The target is an excisionase-family DNA binding domain-containing protein from Ruminococcus.

Target sequence: MTEYEAYDKLFSKYPDVVTVKDVSEMLGLGIRNTYKLFSDGKLHSLNCCKKILVTKIEVINYVLQCAQQRGE

Starting nanobody, numbered sequentially along the chain: EVQLVESGGGLVKPGGSLRLSCAASGFTIRRVLMAWFRQAPGKEREFVSAILAVGITDYADSVKGRFTISRDNAKNSLYLQMNSLRAEDTAVYYCAALVPIEEGGPFSMKFVWGQGTLVTVSS

Modelled complex:
């Protein structure tokens, strides 16, 4: 099982396109800090809608990126 | 500041059980994505289990049904109950948490890692 597959299973109850509230729950982050991930270019909103939406795949890839970084 | 400290590792015979603990300081674990990873000598780090605030958990296929991840918010600690241990479970086990980076620059997150606790399963 790859780490991607592990996070895909972990987030299986979330839809393929997720809201800011969904991302907040997935990352364990408050709503204001979740918006910062978008404003600071760590996650990218789909450009089709008035509200912020992002693919679950992008959120998973962000988690993987964070996990691959060595600590301190 | 932000720190994770694992404990509870040791030597155990096949079929035995161990409970690993991970004490967190510098942040509250209640809403945080937390995970256990392991690394056997000469091998790459392997995912073991993860937990979300809303009670969602996941396990690697190799440990499913034998290992249970849990958290105790009052003690600010994460646990891994390991049952029916096998020789293949021998590894250093790491606790990890996905936390925000609050210093300078654009907002981001990183995994904080503990130093690890050794589990040896041998006859």

All structures and changes in binding described here are computed predictions, not measurements.

The first mutant, I56D in CDR2, is predicted to impair binding greatly. Ile56 lies against the target's Leu10 and Lys13. Aspartate forms a salt bridge with that lysine but gives up Leu10, as does the binder's Ala50. Here the charge pair apparently cannot repay the lost nonpolar contact.

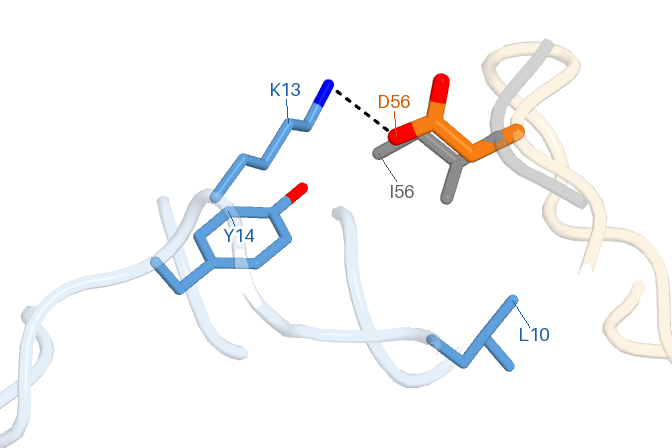
I56D beside target Leu10, Lys13 and Tyr14, with the old side chain gray, the new one orange and target residues blue. Only one of the repeated predictions is pictured each time, with dashes for its possible hydrogen bonds; the text follows the consensus of the predictions, so the two can differ.

With K110W and F111V in CDR3, the modelled interaction gets much weaker. Lys110 only grazes the target, whereas Phe111 covers its Val63, Cys66 and Ala67. Valine may be too small for that helical patch, but the mutant has no reliable pose, and either mutation could be responsible.

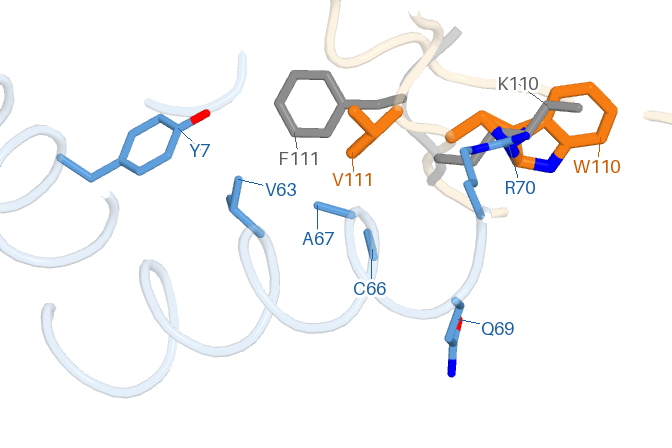
F111V and K110W near target Val63, Cys66, Ala67 and Gln69.

Combining V54D, I56L and Y59R in CDR2 with L98F in CDR3 makes binding less likely, by the model. Asp54 pairs with target Lys13, and Phe98 extends onto target Tyr62 and Val63. However, binder positions 50 and 56 lose target Leu10, binder Met109 loses target Leu27, and framework Arg45 approaches the target's like-charged Arg70. These costs may outweigh the gains.

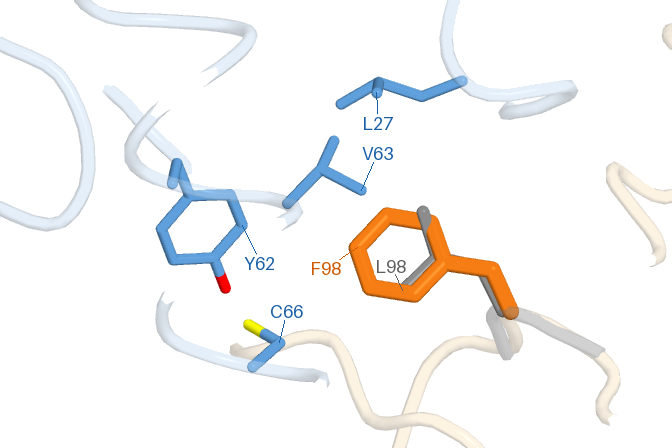
L98F among target Leu27, Tyr62, Val63 and Cys66.

R31K in CDR1 with D58V in CDR2 is predicted to improve binding, and this mutant becomes the working design. Position 31 skims target Gly28 both before and after. Val58 sacrifices a salt bridge to target Lys9 but keeps contact with Lys9 and Leu10 and adds Ala6. Binder Leu33 also reaches Leu10, and binder Phe107 gains a backbone hydrogen bond to target Lys42. A compact nonpolar group at 58 plausibly suits this helix face, although neither mutation is tested alone.

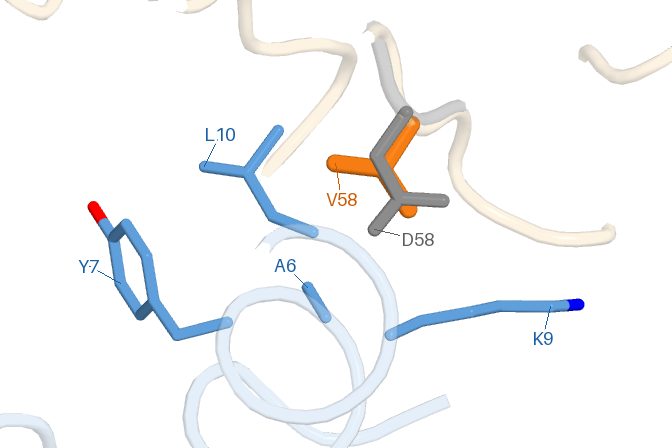
D58V facing target Ala6, Tyr7, Lys9 and Leu10.

Adding V54Q and I56Y in CDR2 and L98V and M109W in CDR3 weakens the modelled interaction sharply. In the working design, Met109 nestles among target Leu27, Leu29, Leu37 and Tyr62, while Leu98 meets target Leu27 and Cys66. A rigid tryptophan may not fit where flexible methionine does, but with four mutations and no dependable structure, this is conjecture.

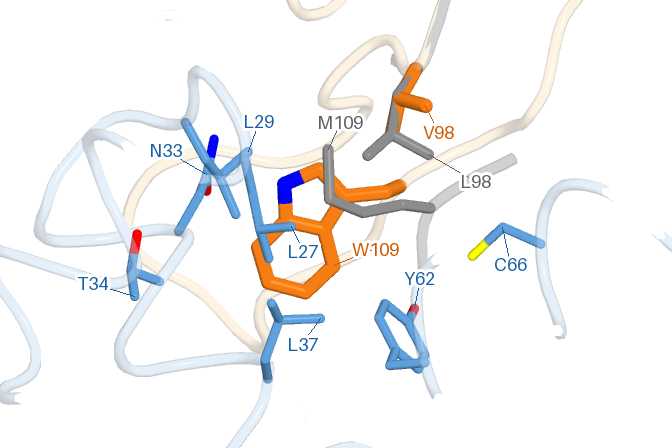
M109W and L98V laid onto the earlier design's pose, near target Leu27, Leu29, Leu37, Tyr62 and Cys66.

The mutant carrying L33S, V58Y, L98F and F111Y, spread over all three CDRs, is far less likely to bind, by the model. Each mutation alters a nonpolar contact, including that of binder Leu33 with target Leu10 and Phe11. Serine offers less surface and the larger side chains may crowd the interface, though the complex is too uncertain to show this.

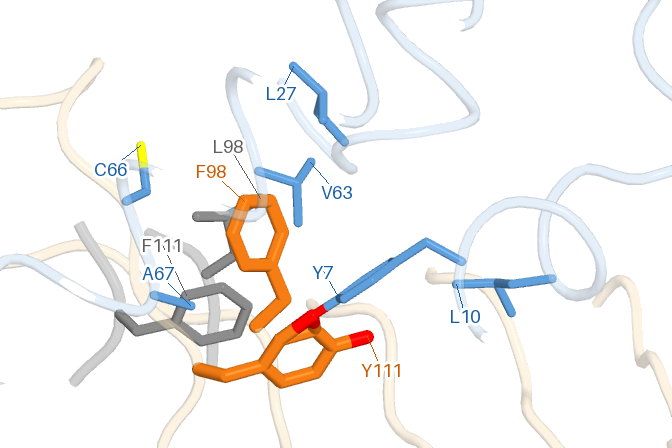
F111Y and L98F beside target Leu27, Val63, Cys66 and Ala67.

A50M in CDR2 with F107A in CDR3 is predicted to impair binding severely. Ala50 hardly reaches target Leu10, while Phe107 rests on target Leu29, Asn33, Lys36 and Leu37. Removing the ring could empty that site, or methionine could be too bulky at 50. No trustworthy pose emerges to distinguish these possibilities.

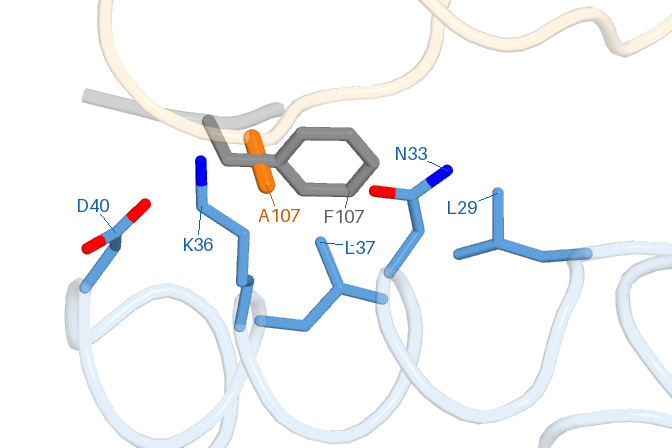
F107A with target Leu29, Asn33, Lys36, Leu37 and Asp40.

I56D, now made on the design carrying Lys31 and Val58, leaves predicted binding about the same and is not kept. Aspartate again trades target Leu10 for a salt bridge with Lys13, and binder Leu33 also loses Leu10. The same mutation was costly earlier, perhaps because Asp58 then placed another negative charge nearby. A mutation's effect depends on its background.

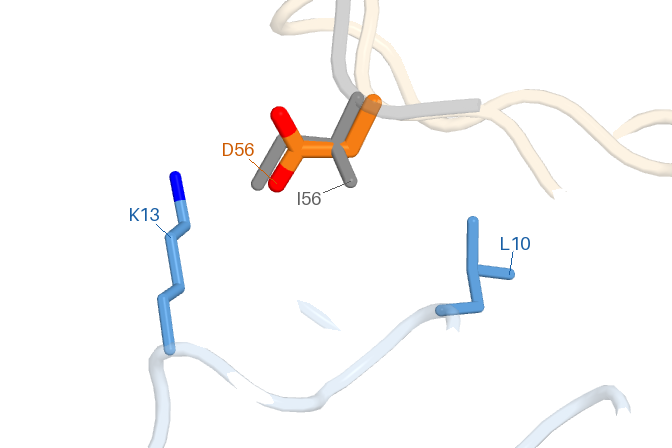
I56D next to target Leu10 and Lys13.

V58L in CDR2 makes the modelled interaction much weaker. Leucine touches target Ala6, Lys9 and Leu10 just as valine does, but binder Leu33 loses both Leu10 and Phe11 of the target. The longer side chain may hold the helix away from CDR1, so size seems to matter as well as hydrophobicity.

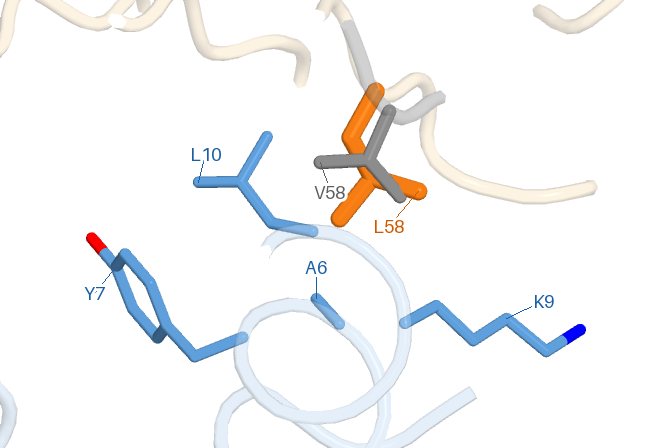
V58L against target Ala6, Tyr7, Lys9 and Leu10.

Pairing I56M with V58L is predicted to impair binding strongly. Met56 preserves the contacts of isoleucine, but Leu58 no longer meets target Lys9. Binder Leu33 again loses its partners, and framework Arg45 loses its salt bridge to target Glu3. The preceding mutant suggests that V58L is enough to explain the decline.

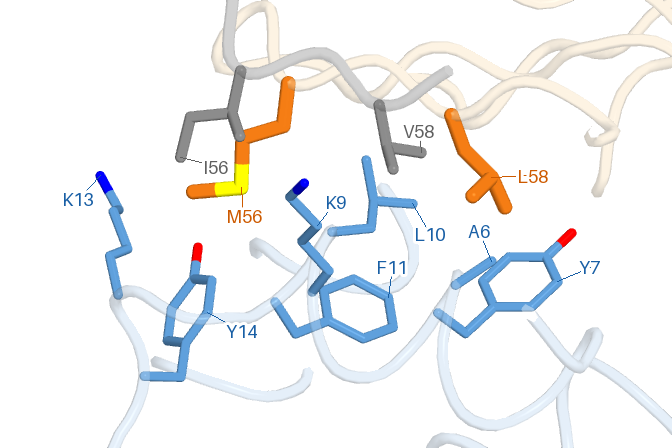
V58L and I56M along target Ala6, Lys9, Leu10 and Lys13.

With A50D, L52F and V58Y in CDR2 and F107W in CDR3, binding is far less likely, by the model. The nanobody cannot be placed with confidence. Judging from the old contacts, Asp50 would bring a charge near target Leu10, while the other mutations enlarge side chains that already touch the target. Any of these could contribute.

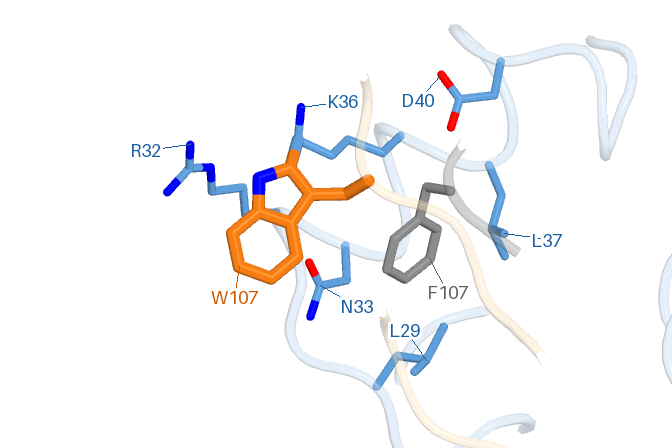
F107W near target Leu29, Asn33, Lys36 and Leu37.

L52D, V54G and I56L in CDR2, together with L98K in CDR3, greatly weaken the modelled interaction. Leu52 normally contacts target Leu10 and Phe11, and Leu98 contacts target Leu27 and Cys66. Burying charges against these nonpolar surfaces is probably costly, although the mutant yields no reliable geometry to confirm it.

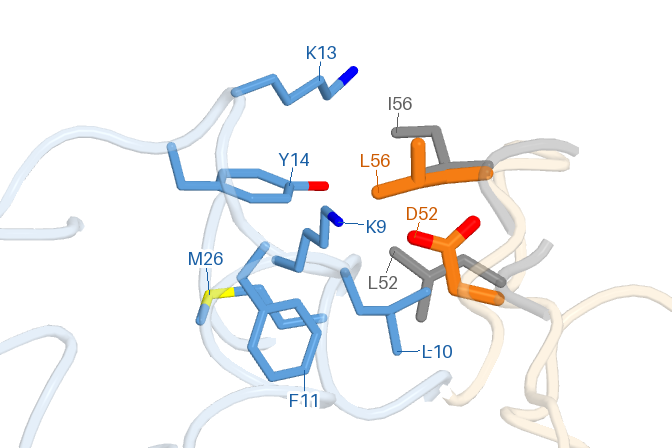
L52D and I56L laid onto the earlier design's pose, beside target Leu10, Phe11 and Lys13.

V54P in CDR2 is predicted to improve binding and joins the working design. Val54 only brushes target Lys13, and proline makes no persistent contact, but binder Leu52 now reaches target Met26. Because proline restricts the backbone, the benefit may come from shaping the loop.

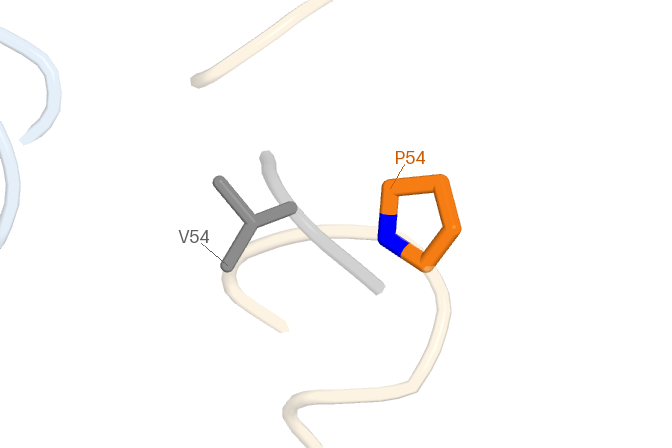
V54P with the old binder laid onto the new pose and no target residue close enough to draw.

With L52S, A53P and I56D in CDR2 and F107L in CDR3, the modelled interaction gets stronger, and all four are carried forward. Ser52 keeps target Leu10 but releases Phe11 and Met26. Pro53 meets target Glu25, Met26 and Gly28, where alanine had no lasting contact, and Pro54 now touches Glu25 too. Asp56 exchanges target Leu10 for the Lys13 salt bridge. Leu107 loses target Leu29 but retains the other contacts of phenylalanine, including the backbone hydrogen bonds. Binder Leu33 and Met109 lose target Leu10 and Leu27, respectively. The new CDR2 contacts may outweigh these losses, but no single mutation can be credited.

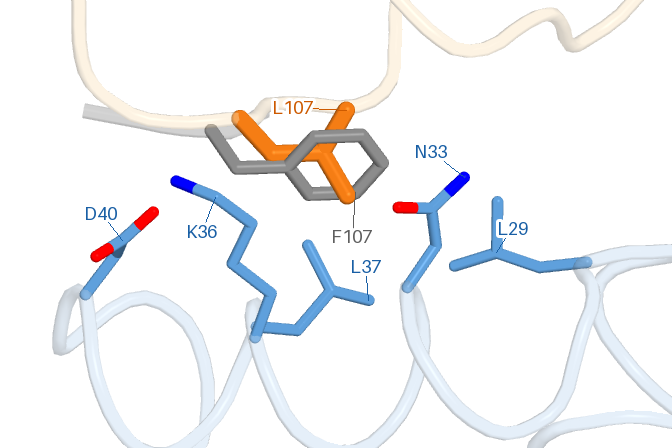
F107L with target Leu29, Asn33, Lys36, Leu37 and Asp40.

L33E in CDR1 is predicted to impair binding greatly. Leu33 sits against the target's aromatic Tyr7 and Phe11. In the mutant the nanobody docks differently, with glutamate touching target Leu10, Phe11 and Met26 and hydrogen bonding to Tyr14. That bond probably cannot compensate for stripping water from a charge in such nonpolar surroundings.

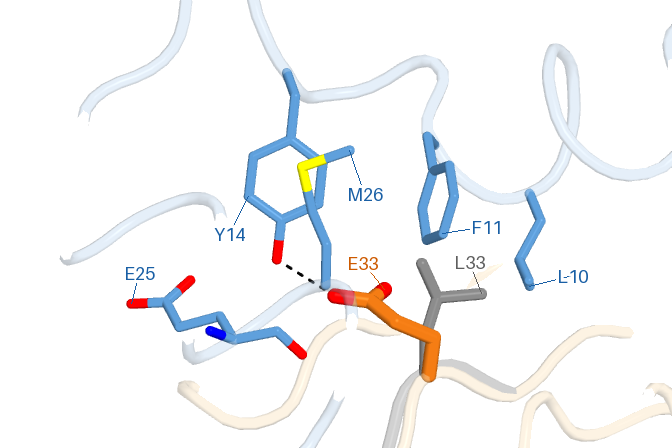
L33E with the old binder laid onto the new pose, near target Leu10, Phe11, Tyr14 and Met26.

S108D in CDR3 leaves the modelled interaction essentially unchanged and is not adopted. Serine makes only glancing contact, whereas aspartate forms a salt bridge with target Lys42 and a hydrogen bond with Tyr62. Binder Leu107, however, loses its backbone hydrogen bond to Lys42, so gain and loss may cancel.

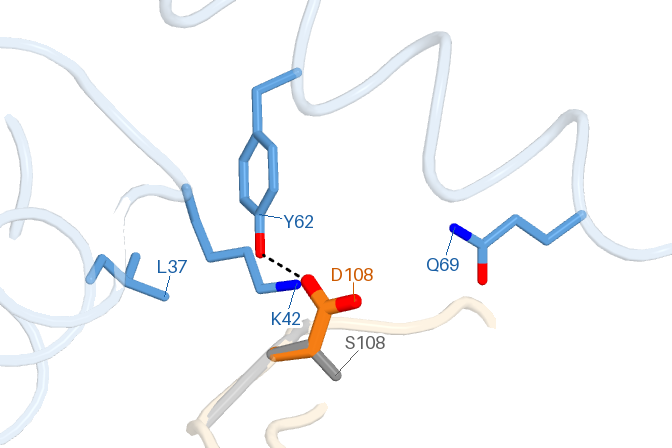
S108D beside target Leu37, Lys42 and Tyr62.

The best design carries R31K, L52S, A53P, V54P, I56D, D58V and F107L. Its interface is modelled with confidence, and it is predicted to bind far better than the starting nanobody.

Final sequence: EVQLVESGGGLVKPGGSLRLSCAASGFTIRKVLMAWFRQAPGKEREFVSAISPPGDTVYADSVKGRFTISRDNAKNSLYLQMNSLRAEDTAVYYCAALVPIEEGGPLSMKFVWGQGTLVTVSS

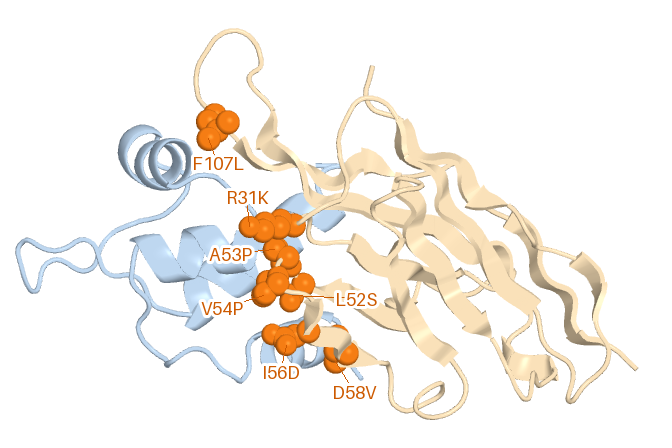
The whole final complex, with the target pale blue, the binder pale orange and side chains that differ from the start as orange spheres.

The predictions favor a largely nonpolar interface with closely matched side-chain sizes. The target's first helix is best met by leucine at binder position 33, against Tyr7 and Phe11, and compact valine at 58, against Ala6, Lys9 and Leu10, with framework Phe37 and Phe47 alongside. In CDR3, Leu98 and Phe111 cover the patch around target Cys66, and flexible Met109 fits among target Leu29, Leu37 and Tyr62. Binder position 107 accommodates leucine or phenylalanine, with backbone hydrogen bonds to target Asp40 and Lys42. In CDR2, the predictions favor proline at 54 and, as part of a combination, Ser52, Pro53 and Asp56.

The clearest things to avoid are glutamate at 33 and lengthening valine to leucine at 58. Combined mutants also caution, less directly, against charges at 50, 52 or 98, small side chains at 107 or 111, and tryptophan at 107, 109 or 110. Salt bridges to the target's lysines can be tolerated, but none added alone is predicted to improve binding.